# Nanobody substitutions against a VRR-NUC domain-containing protein

Target, a VRR-NUC domain-containing protein: MREKDIEEYLRKRAKEAGGKAYKFESPGNDGVPDRLVIFPGNNIYFVELKAPGKKPRPLQLKQMRDISSFGCEVLVIDSKDGVNEFIQEARGANG

Starting nanobody, numbered sequentially rather than by an antibody scheme: DVQLVESGGGLVQAGGSLRLSCAASGFTLSDYNMYWGRQAPGKGREWVSGINSLGGRPAYASSVKGRFTISRDNAKNTLYLQMNNLKPEDTALYYCARSEFWTYGGTMFDYWGQGTQVTVSS

Predicted structure:
């Protein structure tokens, strides 16, 4: 299972749950999380996607720490099961 | 040094309850995302429950939701897992874990304990 398979699954499950997973890019700021996932009710998540067992690179960790230091939700998902749990919790938190 | 020590495991009949404890040392437990995971014999590690350092509500794997409750006692620097209505499929080595960033799997755990055995007889 490759990272792109998990990304595609996240995109589908977010849409089915009434939200949207945007590709997140910030020119000049290498390493930002892969996706910005938004659900109704100001329910916003920065999501770093990885192939199973893979970890974020040092530059990605730096950006994730910066974003997290501002109080934003930053998480790592490396499986379809992780996507399912994320979607269930994100929808449960804001209903 | 960071250390996580689990306790409270044992043999219990189906339908029974156990409360697991995870004593943390070398760090402040409430500053990190904390988790319970489990590993049945011959199987991979399974994410069970987590509690977010940012004050978010606890999260549970669908297989345990409604039966297990994660909590923490900051004064004792201890994480808990209350397990109710136990089933034979809950039999596993249970361990607590820590991560800097929230996750739904073990890859991002930077420390975990040796575990405490829970055996549920039918």
């Amino acid at each position: 299972m490759r990272e792109k398979d998990i990304e595609e699954y996240l995109r589908k499950r977010a849409k089915e749950a009434g939200g949207k997973a945007y590709k997140f890019e910030s020119p000049g700021n290498d390493g930002v999380p892969d996706r910005l996932v938004i659900f109704p009710g100001n329910n916003i998540y920065f999501v770093e996607l990885k192939a199973p067992g893979k970890k974020p690179r040092p530059l990605q960790l730096k950006q994730m720490r910066d974003i997290s230091s501002f109080g934003c939700e930053v998480l790592v998902i490396d499986s379809k099961d992780g996507v399912n749990e994320f979607i269930q919790e994100a929808r449960g938190a804001n209903g | 040094d960071v250390q996580l020590v689990e306790s409270g495991g044992g043999l219990v009949q189906a339908g029974g309850s156990l409360r697991l404890s995870c004593a943390a040392s070398g760090f402040t437990l409430s500053d990190y995302n904390m988790y319970w995971g489990r590993q049945a014999p011959g199987k991979g590690r399974e994410w069970v429950s987590g509690i977010n350092s940012l004050g978010g509500r606890p999260a549970y794997a669908s297989s345990v939701k409604g039966r297990f409750t994660i909590s923490r006692d900051n004064a004792k620097n201890t994480l808990y897992l209350q397990m109710n209505n136990l089933k034979p499929e809950d039999t596993a080595l249970y361990y607590c874990a820590r991560s800097e960033f929230w996750t739904y799997g073990g890859t991002m755990f930077d420390y975990w304990g040796q575990g405490t055995q829970v055996t549920v007889s039918s």

All structures and binding changes described here were computed predictions, not measurements.

## CDR3 and the target's strand and helices

Variant 1 combined Glu100Asp, Thr107Gly and Met108Phe in the starting nanobody, the initial reference. Glu100 had formed a salt bridge with target Arg65, Thr107 had touched target Gly53 and Lys55 and hydrogen-bonded to Asp78, and Met108 had rested on target Lys55, Pro56 and Val76. Predicted affinity came out far behind the reference. No reliable binding arrangement emerged, and the loss could not be assigned to one substitution.

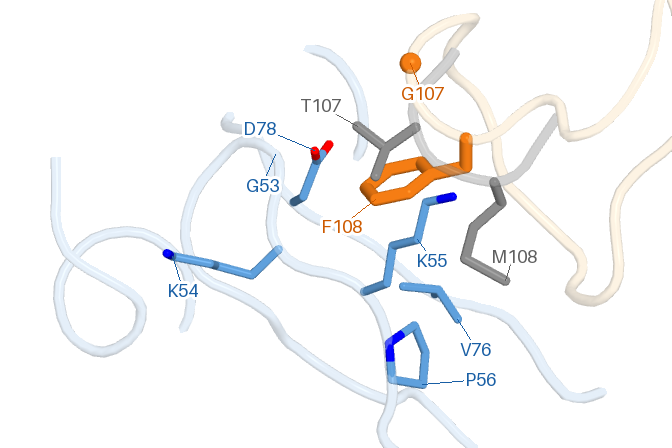
Met108Phe and Thr107Gly near target Gly53, Lys55, Pro56, Val76 and Asp78, with old side chains gray, new ones orange and target residues blue. Throughout, dashed lines are the polar contacts of just the one model drawn; the text goes by what most predictions agree on, which may be fewer bonds.

Variant 2 carried Phe101Tyr, Gly105Ser and Thr107Gly. Phe101 had nestled against target Leu61, Met64, Arg65 and Val74, Gly105 had lacked a stable partner, and Thr107 had bonded to target Asp78. The outcome for modelled engagement was a large loss. The nanobody's placement became uncertain, leaving no contacts to explain it.

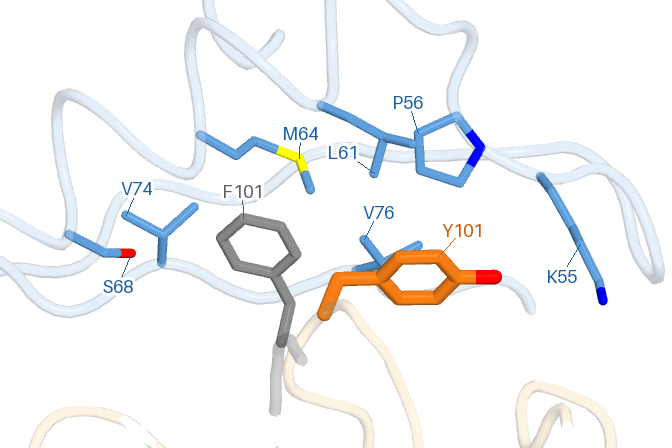
Phe101Tyr beside target Leu61, Met64, Ser68 and Val74.

Variant 3 paired Tyr104Thr with Met108Leu. Tyr104 had lain against target Leu75 and the helix residues Gly82, Glu85 and Phe86, and Met108 against target Lys55, Pro56 and Val76. The pair was predicted to be strongly affinity-lowering. Without a dependable complex, the cause remained open.

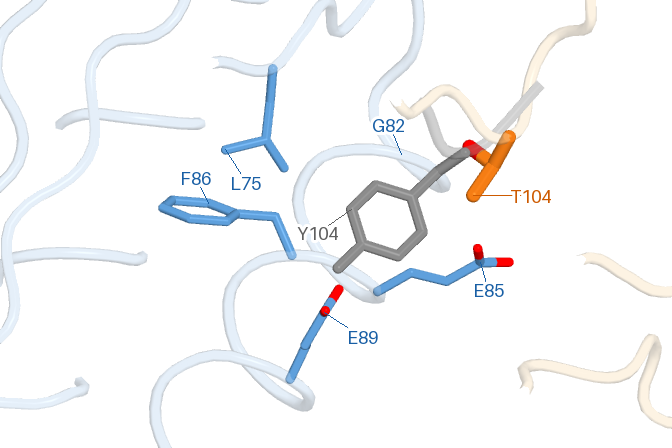
Tyr104Thr beside target Leu75, Gly82, Glu85 and Phe86.

Variant 4 paired Tyr104Thr with Phe101Val, replacing the rings that had touched the target's Gly82 and Leu61 helices, respectively. Predicted engagement improved, and this became the reference. Val101 met target Pro56 and Val76, while Thr104 hydrogen-bonded to the backbone of target Gly82 and Phe86 and stayed against Glu85 and Phe86. Binder Trp47, Leu54 and Met108 gained contacts with target Glu85, Ser68 and Asp78, respectively, although Glu100 and Thr107 lost packing. The two smaller side chains may have let the nanobody settle differently, which Thr104 had apparently not achieved alongside Phe101 and Leu108.

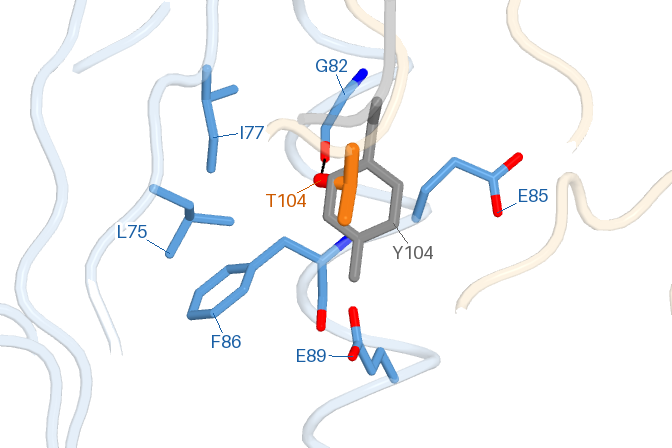
Tyr104Thr among target Leu75, Ile77, Gly82, Glu85 and Phe86.

Variant 5 introduced Met108Leu alone, where methionine now touched target Lys55 and Asp78. Its computed affinity fell behind the reference. Leucine reached target Gly53, Val76 and Asp78 but left Lys55, suggesting that the longer, flexible methionine suited this loop arrangement better.

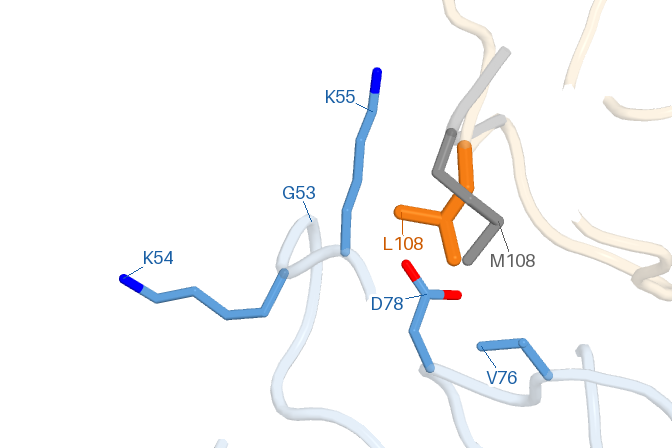
Met108Leu near target Gly53, Lys55, Val76 and Asp78.

Variant 6, Thr103Asn, replaced a residue that had hydrogen-bonded to the backbone of target Val76. The result was a large loss of predicted engagement, with no trustworthy placement. Asparagine can also form hydrogen bonds, but its polar group sits farther out and may not have matched the strand's geometry.

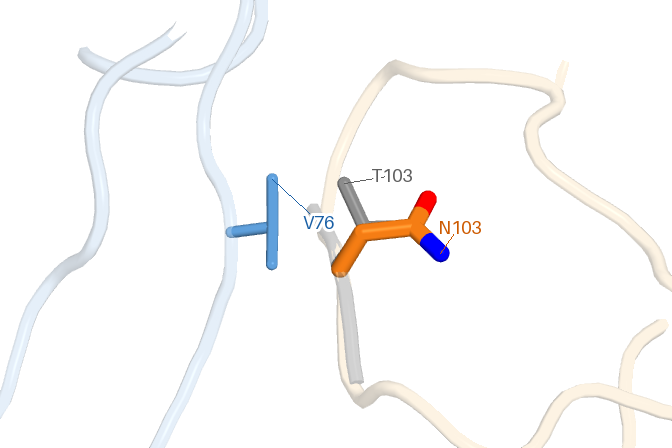
Thr103Asn beside target Val76.

Variant 7 carried Trp102Tyr. Tryptophan had covered target Leu75 while its backbone paired with that of target Val76. The substitution was classed as sharply lowering predicted affinity. The complex was poorly defined, perhaps because the smaller ring gave the backbone pairing less support.

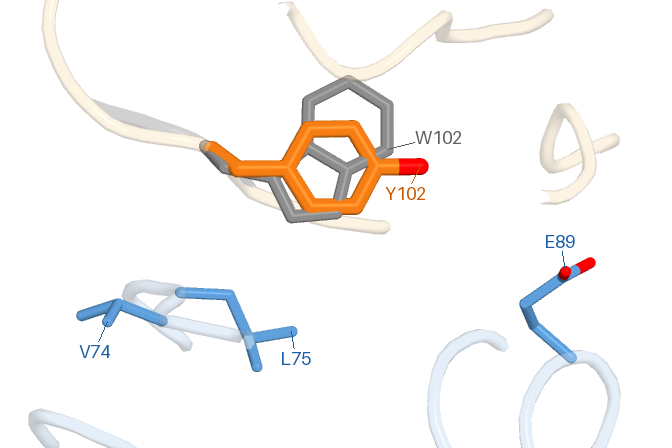
Trp102Tyr near target Val74, Leu75 and Glu89.

Variant 8 combined Ala59Tyr in CDR2 with Thr103Tyr. Ala59 had touched target Glu89, and Thr103 had bonded to the target's Val76 backbone. Modelled engagement was greatly reduced, and no convincing complex formed. Either bulky ring could have crowded the interface.

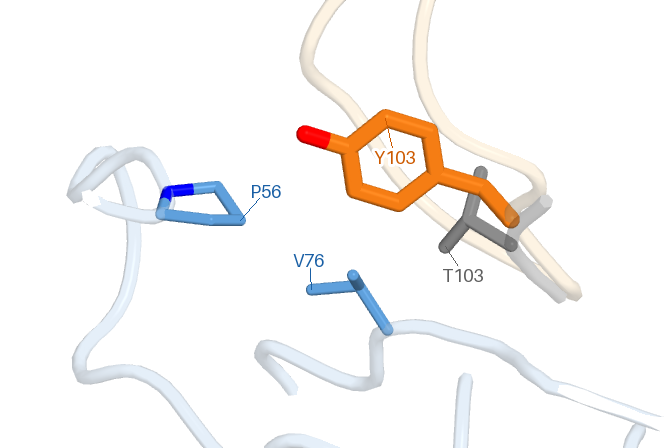
Thr103Tyr beside target Pro56 and Val76.

Variant 9, Thr104Tyr, restored the original residue where threonine had bonded to the backbone of target Gly82 and Phe86. Expected affinity came out behind the reference. Tyrosine spread across target Leu75, Gly82, Glu85, Phe86 and Glu89 without those bonds. Binder Thr107 and Met108 gained contacts, but Trp47 lost target Glu85 and Val101 lost target Pro56. With Val101 present, a small hydrogen-bonding residue seemed more useful than broad aromatic coverage.

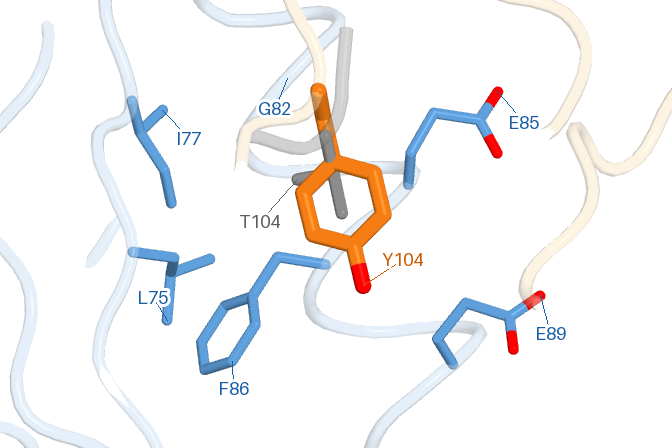
Thr104Tyr among target Leu75, Gly82, Glu85, Phe86 and Glu89.

## CDR2 and target Glu73

Variant 10, Gly55Asn, changed a binder residue that had no consistent contact. The outcome for predicted engagement was an improvement, and Asn55 joined Val101 and Thr104 in the reference. Asn55 hydrogen-bonded to target Glu73, and binder Arg57 formed a salt bridge with the same glutamate. Binder Leu54 shifted from target Ser68 to Gly71 and Glu73, while Val101 lost target Pro56. The amide probably helped anchor CDR2 around this acidic side chain.

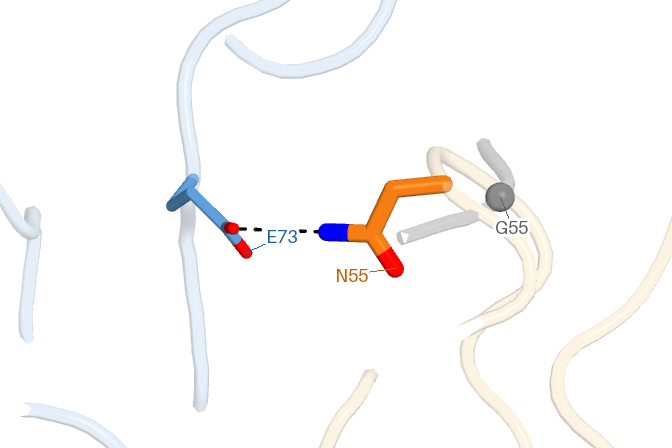
Gly55Asn beside target Glu73.

## CDR3 and the target's Lys55 loop

Variant 11 applied Met108Leu to this reference, in which methionine touched target Lys55, Val76 and Asp78. It was predicted to be affinity-lowering. Leucine again exchanged target Lys55 for Gly53. Binder Tyr60 gained a backbone hydrogen bond to target Glu89 and Leu54 left target Gly71 and Glu73, suggesting an unhelpful shift across the interface.

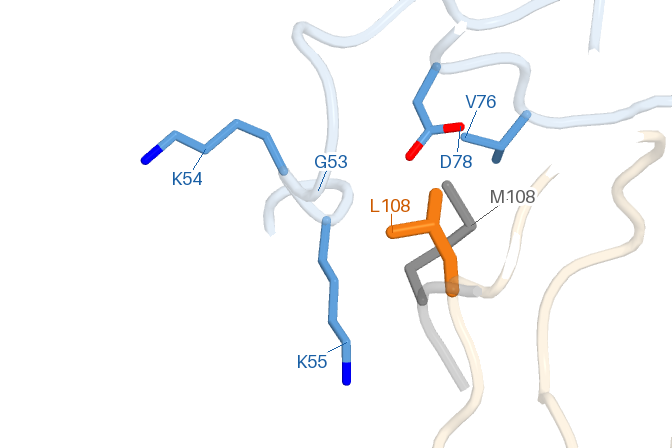
Met108Leu among target Gly53, Lys55, Val76 and Asp78.

Variant 12 combined Thr107Gly with Met108Leu. Thr107 had no lasting contact by this point, whereas Met108 lay on target Lys55, Val76 and Asp78. Computed engagement dropped steeply. Gly107 found no partner, and Leu108 kept target Lys55 and Val76 but lost Asp78. Glycine appeared to deepen the loss seen with leucine alone, possibly by loosening the loop.

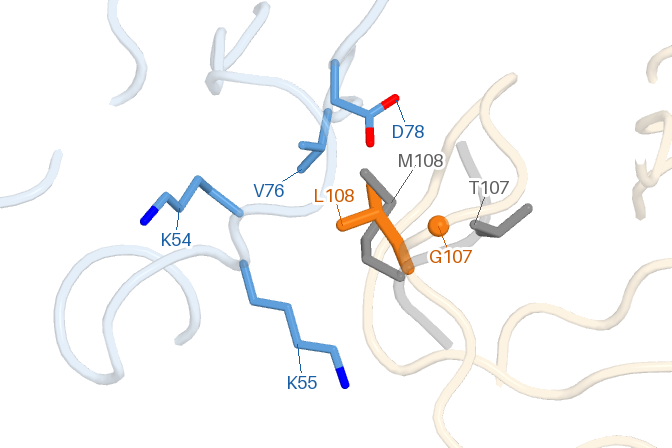
Met108Leu and Thr107Gly near target Lys55, Val76 and Asp78.

Variant 13, Met108Phe, replaced the same methionine with a ring. Its predicted affinity trailed the reference. Phenylalanine touched target Lys55, Pro56 and Val76 but not Asp78, and binder Glu100 lost contact with target Leu61. A rigid ring may have followed this surface less well.

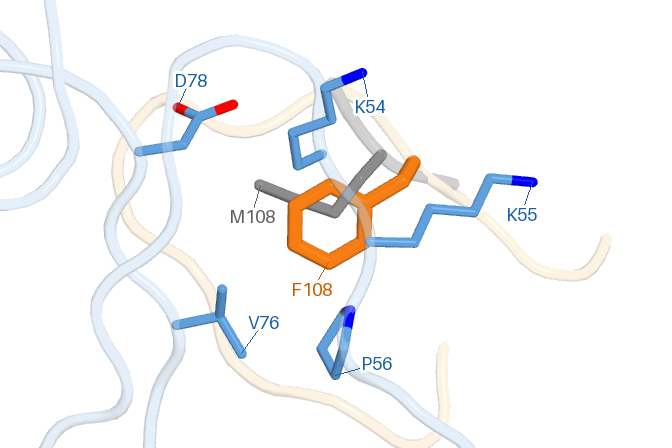
Met108Phe beside target Lys55, Pro56, Val76 and Asp78.

## CDR2 and the middle of CDR3

Variant 14 paired Asn55Arg with Thr104Tyr. Asn55 had hydrogen-bonded to target Glu73, and Thr104 to the target's helix backbone. The modelled outcome was a large loss of engagement. Arg55 formed a salt bridge with target Glu73, but Tyr104 again lacked threonine's bonds, and binder Glu100 left target Leu61. Tyrosine's earlier showing suggested that it bore part of the cost.

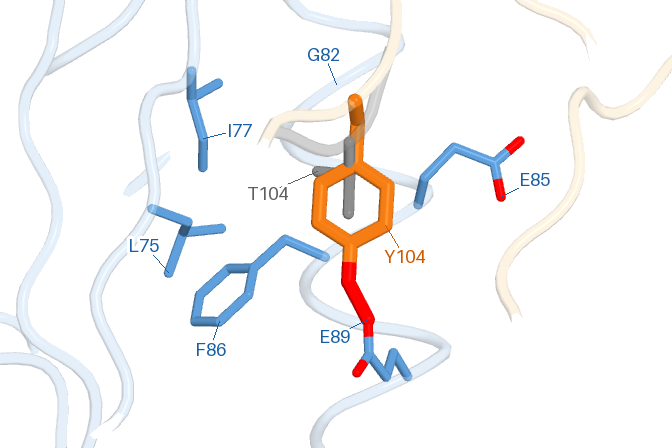
Thr104Tyr near target Leu75, Gly82, Glu85, Phe86 and Glu89.

Variant 15 paired Asn55Arg with Trp102Tyr, altering the partners of target Glu73 and of target Leu75 and Val76. The combination was predicted to be strongly affinity-lowering. Arg55 made its salt bridge and Tyr102 retained tryptophan's contacts, while binder Leu54 gained target Cys72 and Glu100 lost target Leu61. These contacts did not explain so large a drop.

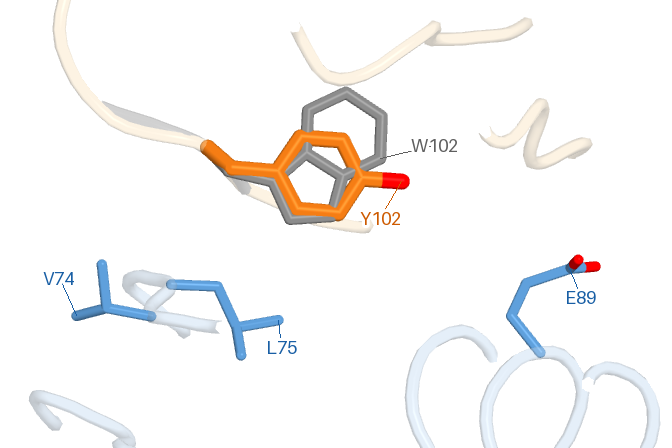
Trp102Tyr beside target Val74, Leu75 and Glu89.

## CDR3 near target Asp78

Variant 16 combined Gly106Pro, Thr107Gly and Met108Leu. Gly106 had only grazed target Asp78, Thr107 had no regular partner, and Met108 had touched target Lys55, Val76 and Asp78. Predicted engagement improved, and all three substitutions were kept. Leu108 held methionine's partners, Gly107 brushed target Gly53 and Asp78, and Pro106 made no persistent contact. Binder Val101 regained target Pro56, Tyr60 bonded to target Glu89, Leu54 returned to target Ser68, and Glu100 left target Leu61. Only Pro106 distinguished this design from variant 12, so proline made the difference in this setting, plausibly by restricting the loop's shape.

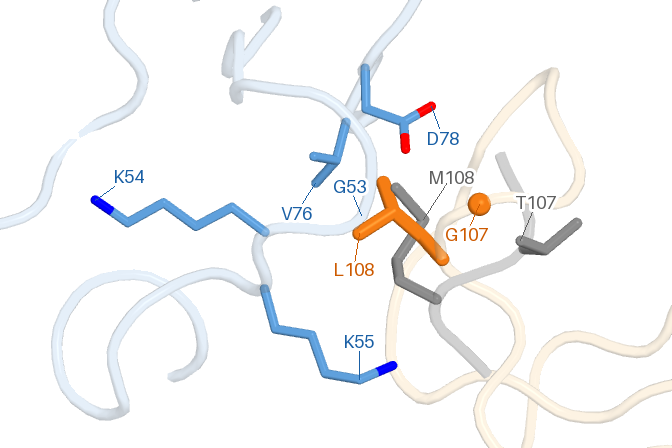
Met108Leu and Thr107Gly among target Gly53, Lys55, Val76 and Asp78.

## The whole interface

Variant 16 was the best design overall and was predicted to bind far better than the start. It carried Gly55Asn, Phe101Val, Tyr104Thr, Gly106Pro, Thr107Gly and Met108Leu.

Final nanobody: DVQLVESGGGLVQAGGSLRLSCAASGFTLSDYNMYWGRQAPGKGREWVSGINSLNGRPAYASSVKGRFTISRDNAKNTLYLQMNNLKPEDTALYYCARSEVWTTGPGLFDYWGQGTQVTVSS

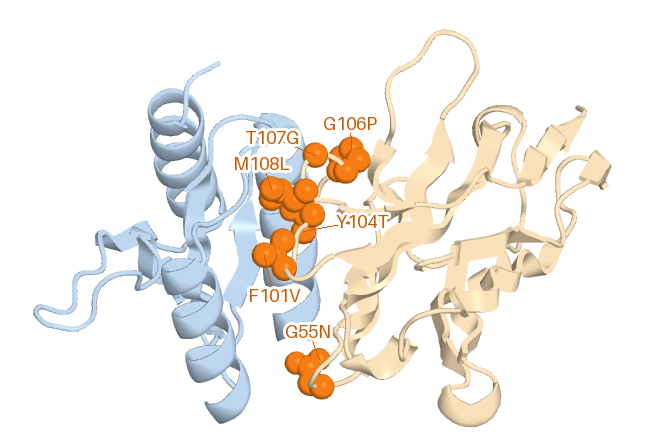
The final complex, with the target pale blue, the binder pale orange and side chains that differ from the start as orange spheres.

The predictions favored a binder centred on the target's Val74 to Val76 strand, with a large aromatic Trp102 covering it and pairing with its backbone, and a short, hydroxyl-bearing Thr103 bonding to it. On either side, they preferred compact Val101 together with Thr104, which hydrogen-bonded to the target's helix backbone. Binder Trp47, Ala59, Tyr60, Ser62 and Lys65 supported this core at target Glu85 and Glu89. Neutral, polar Asn55 and charged Arg57 engaged target Glu73, and binder Asp110 formed a salt bridge with target Lys55.

At binder position 108, the predictions favored a nonaromatic hydrophobic side chain spanning target Lys55, Val76 and Asp78: methionine in the original loop, or leucine with Pro106 and Gly107. They disfavored Tyr102, Asn103, Phe108, a return to Tyr104, and every variant with Gly107 or Leu108 that lacked the proline. Arg55 and Tyr103 appeared only in combinations that fared poorly, so their individual costs remained unknown.